Side-chain swaps in a minibinder against a Castellaniella hemerythrin domain-containing protein

Target sequence: MTRIPADDPIAQLLADHTATRHQLALLADPARRAQAAAWFDGPAPEQHRILQQLLFPALIESMAGSDAVCLKGMTQGLSELGQALYQRWHAIRDHLGDATTATTALPAWIDDYQTYLQQADEELLPMASRLLDDAALDLLRQALK

Starting binder sequence, 68 residues: MTKEEIRQNLEMFQRFYKKEKKDVKRLKKEVAEETDSEDKEAGEFELEMAQKMLNFYKRQVEMFRRLQ

Predicted complex (target, then binder):
Amino acid sequence: MTRIPADDPIAQLLADHTATRHQLALLADPARRAQAAAWFDGPAPEQHRILQQLLFPALIESMAGSDAVCLKGMTQGLSELGQALYQRWHAIRDHLGDATTATTALPAWIDDYQTYLQQADEELLPMASRLLDDAALDLLRQALK
Amino acid sequence: MTKEEIRQNLEMFQRFYKKEKKDVKRLKKEVAEETDSEDKEAGEFELEMAQKMLNFYKRQVEMFRRLQ
Repeated sequence: MTRIPADDPIAQLLADHTATRHQLALLADPARRAQAAAWFDGPAPEQHRILQQLLFPALIESMAGSDAVCLKGMTQGLSELGQALYQRWHAIRDHLGDATTATTALPAWIDDYQTYLQQADEELLPMASRLLDDAALDLLRQALK
Repeated sequence: MTKEEIRQNLEMFQRFYKKEKKDVKRLKKEVAEETDSEDKEAGEFELEMAQKMLNFYKRQVEMFRRLQ
């Protein structure tokens, strides 16, 4: 046992995703929706970028041979889900005031984001916690500062 | 997915499951015996991550056994 949660970049990423879940709840509330939208313009895409550009490559590099191929498939799936969420957000964001968007596209997008976060938090982040070496964890720690 | 790919995945997840099961058992003992509050908190986080991985590896083993 070498890491306390306050210093652990995986614990920090999980906490950041908890903050994003809070913002998703605000986005779902018509009274708070406008205030939450900015989170999905910057902080949320940055969380995905850290996973896609730093965490997933480090996880794949921690393995060899067929194990790395298996992890590549897992990480590619979540990377594609996050990219699709970001692309759909552009269309939804510009129409947040529209009743059709608010009652159809936005709830569906929120549900899909919750699924993305659940897969990251229950599968990929715990795996990174168990498999990444100290050098990879230090790179994540620096990116989170 | 080819039969060889299914076999490779099953073999990998079986190895990961066996190791993680041992680690969960070890971590439970270490956490129970730890008296320093910060070290205990760190151990509890590691144990939580290991338990999530144990459950995930078990599901993967079950799935790939059915695909064989």

The site comprised the target's N-terminal stretch through L14, a patch from M63 to M74, and helical residues from D121 to L131. The binder's first helix lay mainly against the middle patch and its second mainly against the other two, with both reaching target R130. All structures and binding effects described here were inferred by computation, not observed. Each variant was made by swapping binder residues in the current lead, initially the starting design, and its swaps were kept only if it improved on that lead.

With F16Y+F45L, binding was expected to decrease sharply. Binder F16 had rested on target M63, and F45 against target D8, I10, A11 and L14. The variant could not be placed reliably on the target, so its new contacts were unknown, and either swap might have been responsible.

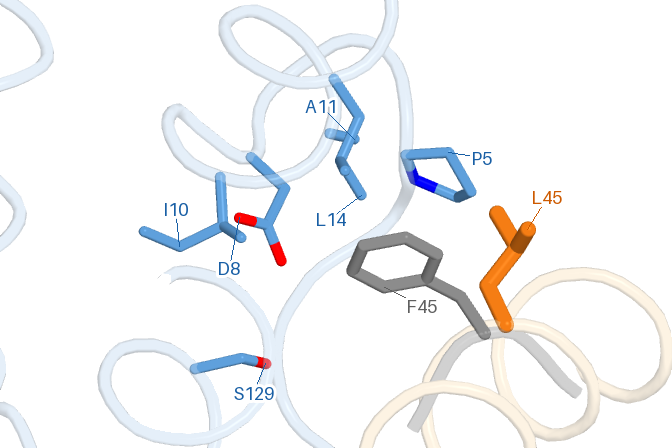
F45L overlaid on the earlier pose near target I10, A11 and L14, with the old side chain gray, the new one orange and target residues blue. Throughout, dashed lines are the polar contacts of just the one model drawn; the description keeps to bonds found in a majority of the models.

F16L+A32E was predicted to be detrimental to binding. Leucine lost the contact that F16 had made with target M63, while position 32 had no stable partner before or after. The shorter reach of leucine was the likelier cause, although it was not tested alone.

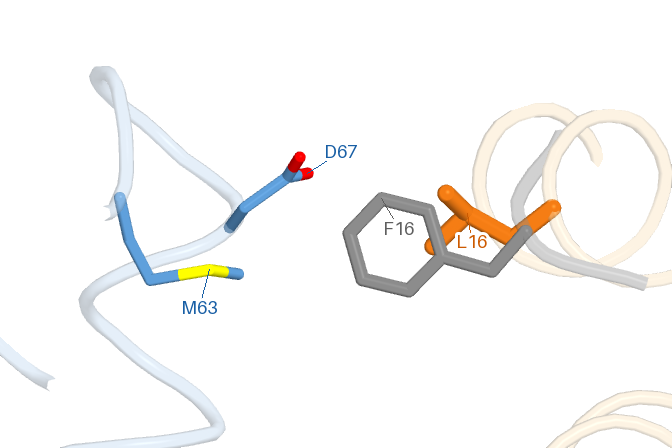
F16L beside target M63 and D67.

The modelled hold of F45Y+R59E on the target was far looser than the current lead's, and no dependable pose emerged. Tyrosine added a hydroxyl to a ring lying on a largely nonpolar patch, and glutamate reversed the charge of a residue that had grazed the acidic target E123. Either could have been unfavorable.

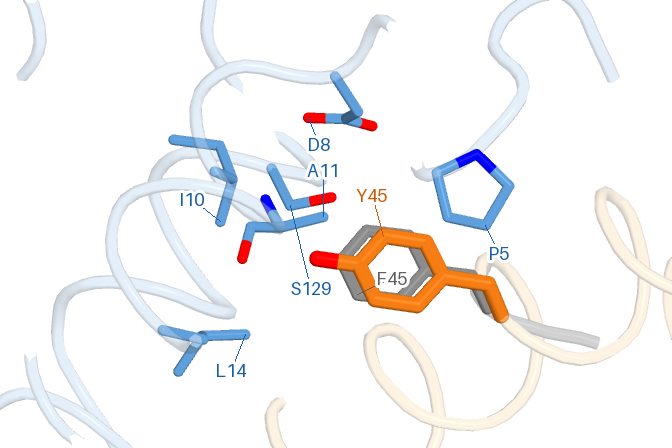
F45Y overlaid on the earlier pose near target D8, I10, A11 and L14.

The predicted affinity of E20Q trailed far behind that of the current lead. Binder E20 had formed a salt bridge with target R130, and the variant had no reliable placement. Because glutamine is similar in size but neutral, this single swap suggested that the negative charge mattered.

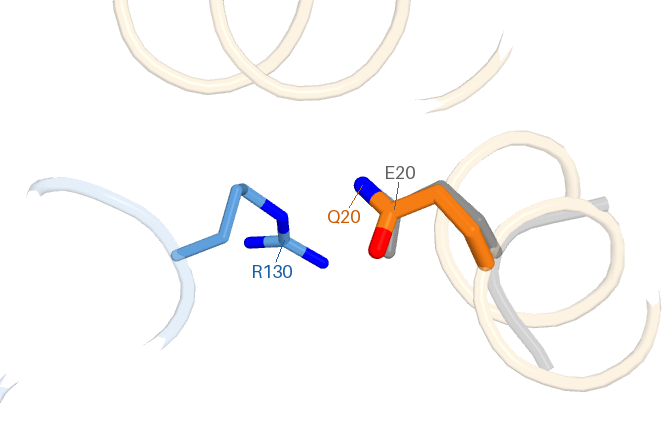
E20Q overlaid on the earlier pose beside target R130.

F45T brought a steep decline in computed affinity, again without a trustworthy pose. Small, polar threonine probably could not cover the surface around target I10, A11 and L14 as the phenyl ring had. Here the loss could be assigned to position 45 alone.

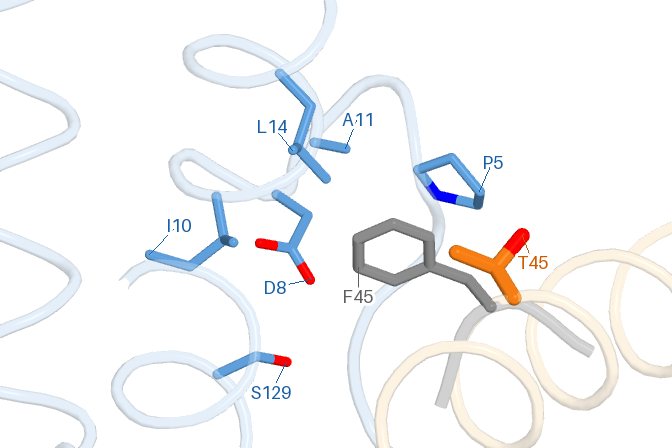
F45T overlaid on the earlier pose near target I10, A11 and L14.

F45W+K52Q was predicted to destabilize the complex severely, and its binding geometry remained uncertain. Tryptophan may have been too bulky for the patch occupied by F45. However, glutamine also removed the charge behind binder K52's salt bridge with target E122, so the two effects could not be separated.

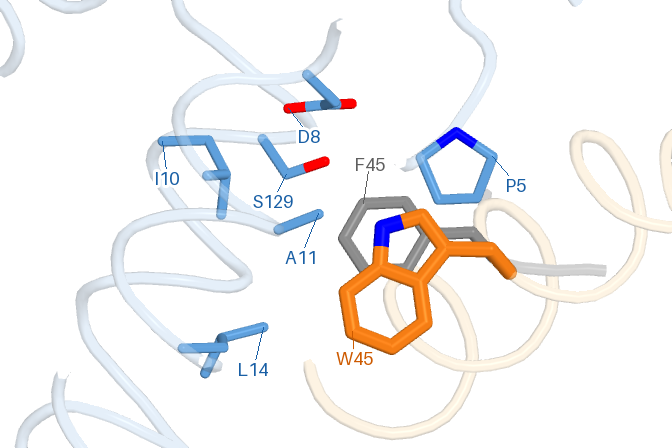
F45W overlaid on the earlier pose near target D8, I10, A11 and L14.

With E41Y, binding was expected to increase, and this variant became the current lead. Both glutamate and tyrosine lay against target P5. Aromatic rings often stack well on proline, which may have helped, although the unchanged partner left the gain largely unexplained.

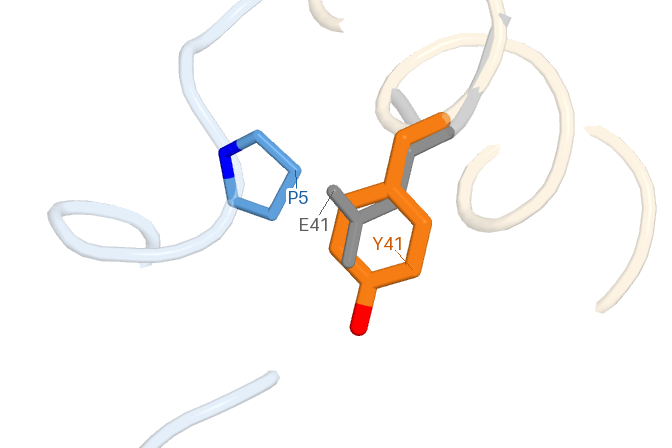
E41Y beside target P5.

F16L+V24I was strongly detrimental to predicted binding. Leucine again failed to hold target M63, and position 24 had no lasting contact with either side chain. Binder Q8 and N9 also came away from target S66 and C70, suggesting a wider loosening of the first helix.

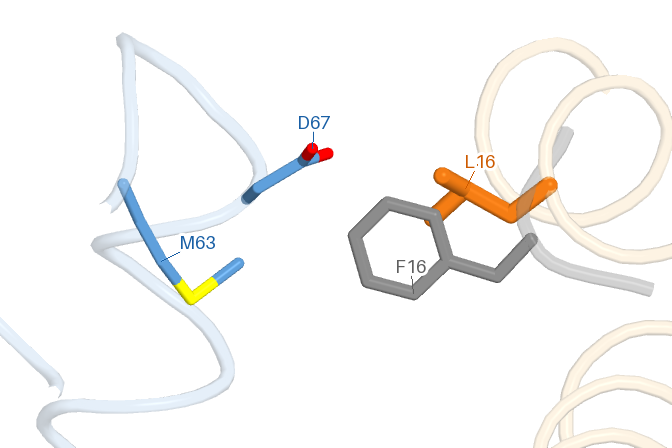
F16L beside target M63 and D67.

The modelled hold of D39N was neither appreciably firmer nor looser, and the swap was not kept. Aspartate had no regular partner, and asparagine only brushed target T2, consistent with a peripheral position where charge mattered little.

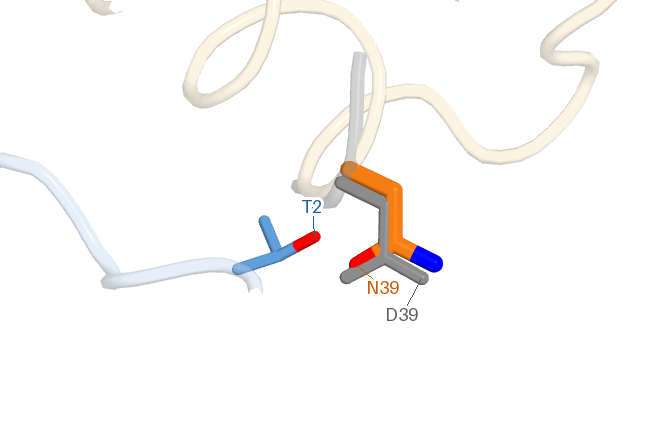
D39N beside target T2.

The computed affinity of E20T+A42K fell far short of the current lead's, with no convincing pose. Threonine, like glutamine earlier, removed the charge that paired with target R130. Lysine put a long, positive side chain where alanine had skimmed target R3 and P5, possibly adding crowding or repulsion.

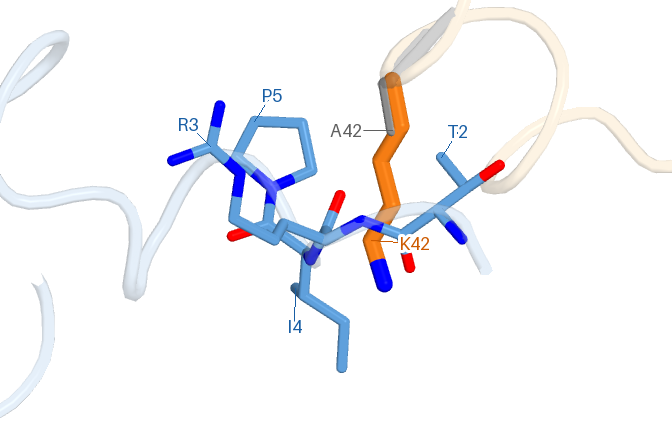
A42K overlaid on the earlier pose near target T2, R3, I4 and P5.

Y41E+Y57M gave a large improvement in predicted affinity and became the current lead. Position 41 returned to glutamate, still against target P5, so Y57M was the only difference from the starting design and could be credited with the gain. Tyrosine had scarcely reached target M127, whereas flexible, nonpolar methionine settled against it, presumably fitting better. Binder F16 also gained target M127, A42 gained I4 and M53 gained L131, although binder M53 lost target P126 and F56 lost M127.

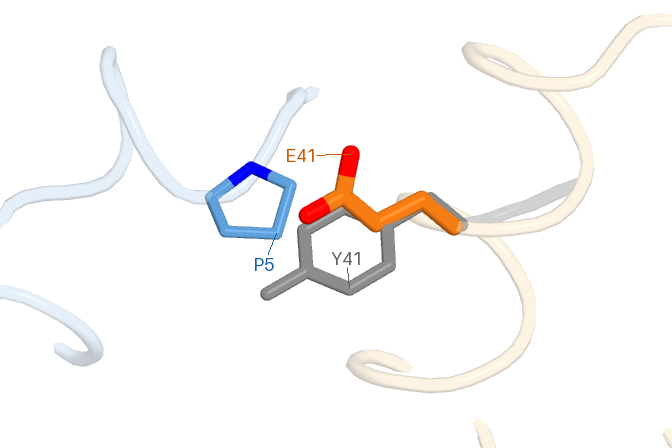
Y41E beside target P5.

Q8L+M53A was predicted to stabilize the complex, and both swaps were carried forward. Leucine kept glutamine's contact with target S66. Methionine had lain against target M127, R130 and L131, while alanine sat against P126 and M127. Binder M12 now reached target L71, F16 reached L131, and F56 regained M127. The smaller residue may have let its neighbors pack more closely, but neither swap was isolated.

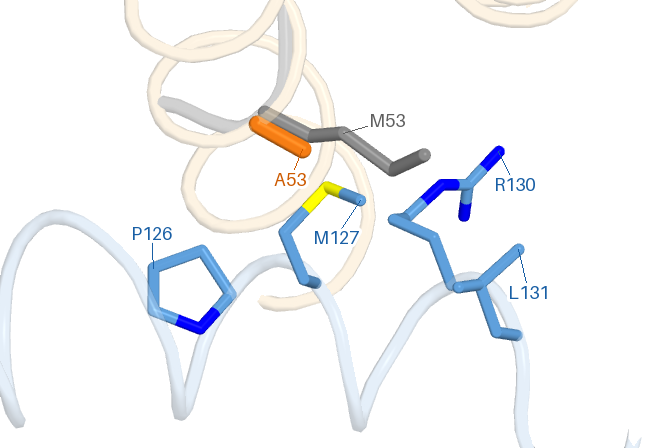
M53A among target P126, M127, R130 and L131.

With R15K, binding was expected to decrease greatly. Arginine had formed a salt bridge with target D67, but lysine found no stable partner despite carrying the same charge. The reach and hydrogen-bonding geometry of the guanidinium group therefore seemed important. Contacts also rearranged: binder N9 and M12 left target C70, and M12 exchanged target L71 for M63.

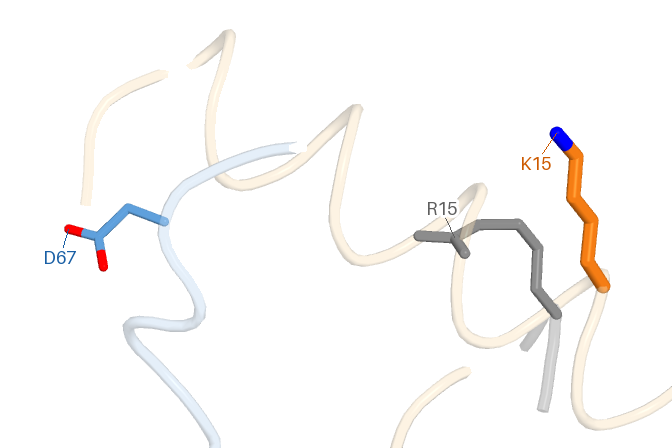
R15K beside target D67.

N9R+F45Y was detrimental to modelled binding. Arginine stayed against target C70, as asparagine had. Tyrosine hydrogen-bonded to target D8 and the backbone of A11, but lost phenylalanine's packing on I10 and L14, while binder M49 lost target P126. The new polar bonds may not have repaid the nonpolar contact, though N9R could also have contributed.

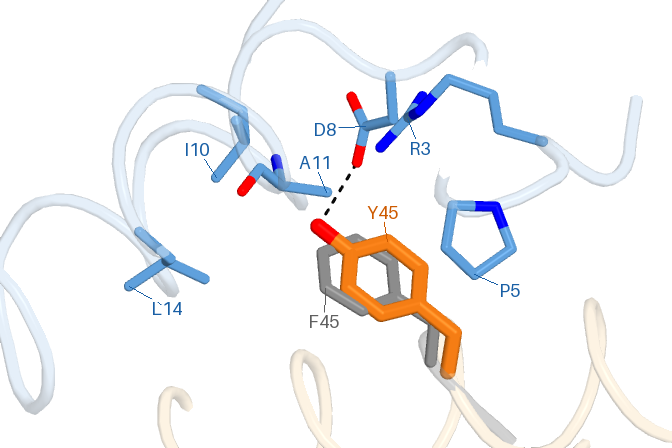
F45Y near target D8, I10, A11 and L14.

The predicted hold of A53L+F56V was looser than the current lead's. Leucine touched target M127 and R130 instead of P126 and M127. Valine retained target E123 but lost the ring's contacts with M74 and M127, and binder F16 left target M127 and L131. Adding bulk at 53 while removing it at 56 apparently disturbed this hydrophobic cluster.

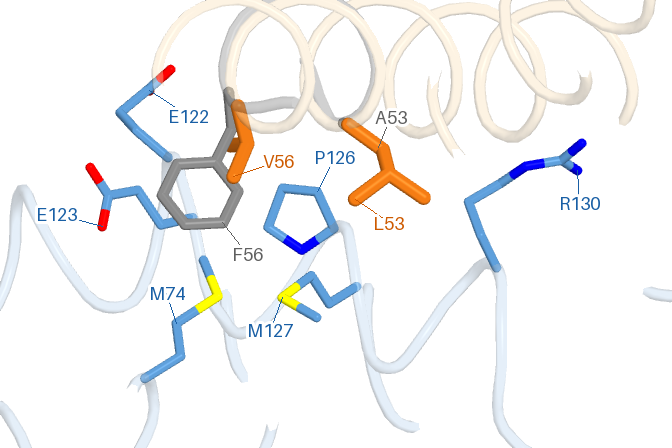
A53L and F56V near target M74, E123, P126, M127 and R130.

The computed affinity of F13T+R59H trailed that of the current lead. Binder F13 had packed against target M74, and R59 had by now formed a salt bridge with target E123. Neither the small threonine nor the shorter, mostly neutral histidine kept a stable contact, and binder L8, N9 and M12 slipped off target S66 and C70. Either swap could have accounted for the decline.

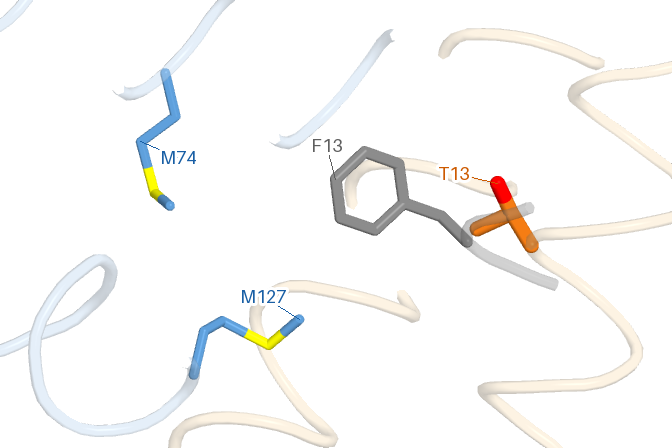
F13T near target M74 and M127.

L8F+F45L produced a marked decline in predicted affinity, and the binder shifted on the target. Position 8 moved from target S66 to D67. Leucine at 45 kept only target A11, losing P5, D8, I10 and L14, while binder M12 left target D67 and C70. Poor filling by leucine was a plausible cause, as was crowding by the new ring at 8.

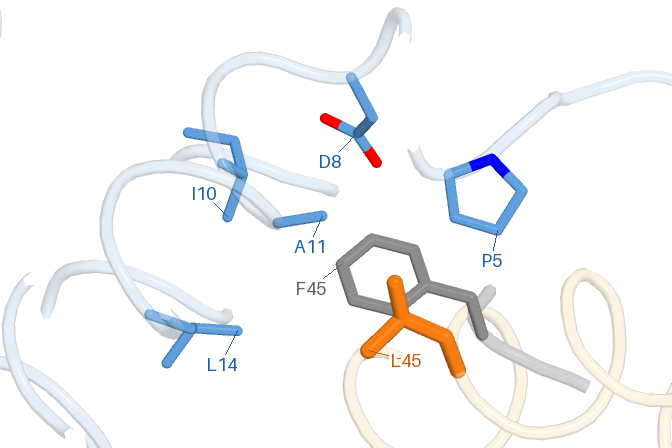
F45L near target P5, D8, I10, A11 and L14.

The best design was therefore Q8L+M53A+Y57M, with a confidently modelled interface and far stronger predicted binding than the starting design. Its sequence was: MTKEEIRLNLEMFQRFYKKEKKDVKRLKKEVAEETDSEDKEAGEFELEMAQKALNFMKRQVEMFRRLQ

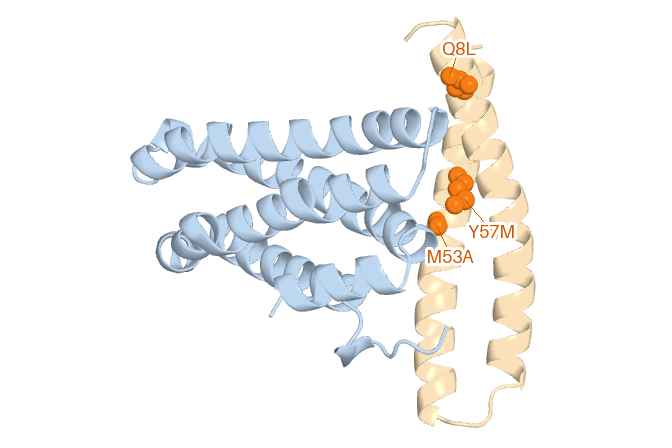
The final complex, with the target pale blue, the binder pale orange and side chains differing from the start as orange spheres.

Overall, the predictions favored phenylalanine at binder position 45, covering target I10, A11 and L14. Every variant with a smaller, larger or more polar residue there fared worse, although only threonine was tested alone. They also favored a hydrophobic cluster of binder F13, F16, F56 and M57 over target M63, M74, M127 and L131, with the clearest gain coming from M57. Alanine at 53 and leucine at 8 were supported as a pair.

Around this packing, the predictions favored glutamate at binder position 20 for target R130 and arginine at 15 for target D67. The salt bridges from binder K52 and R59 to target E122 and E123 appeared worth keeping, on weaker evidence. The changes to avoid were shrinking the interface phenylalanines, trading their packing for hydrogen bonds, neutralizing E20 and treating lysine as equivalent to R15.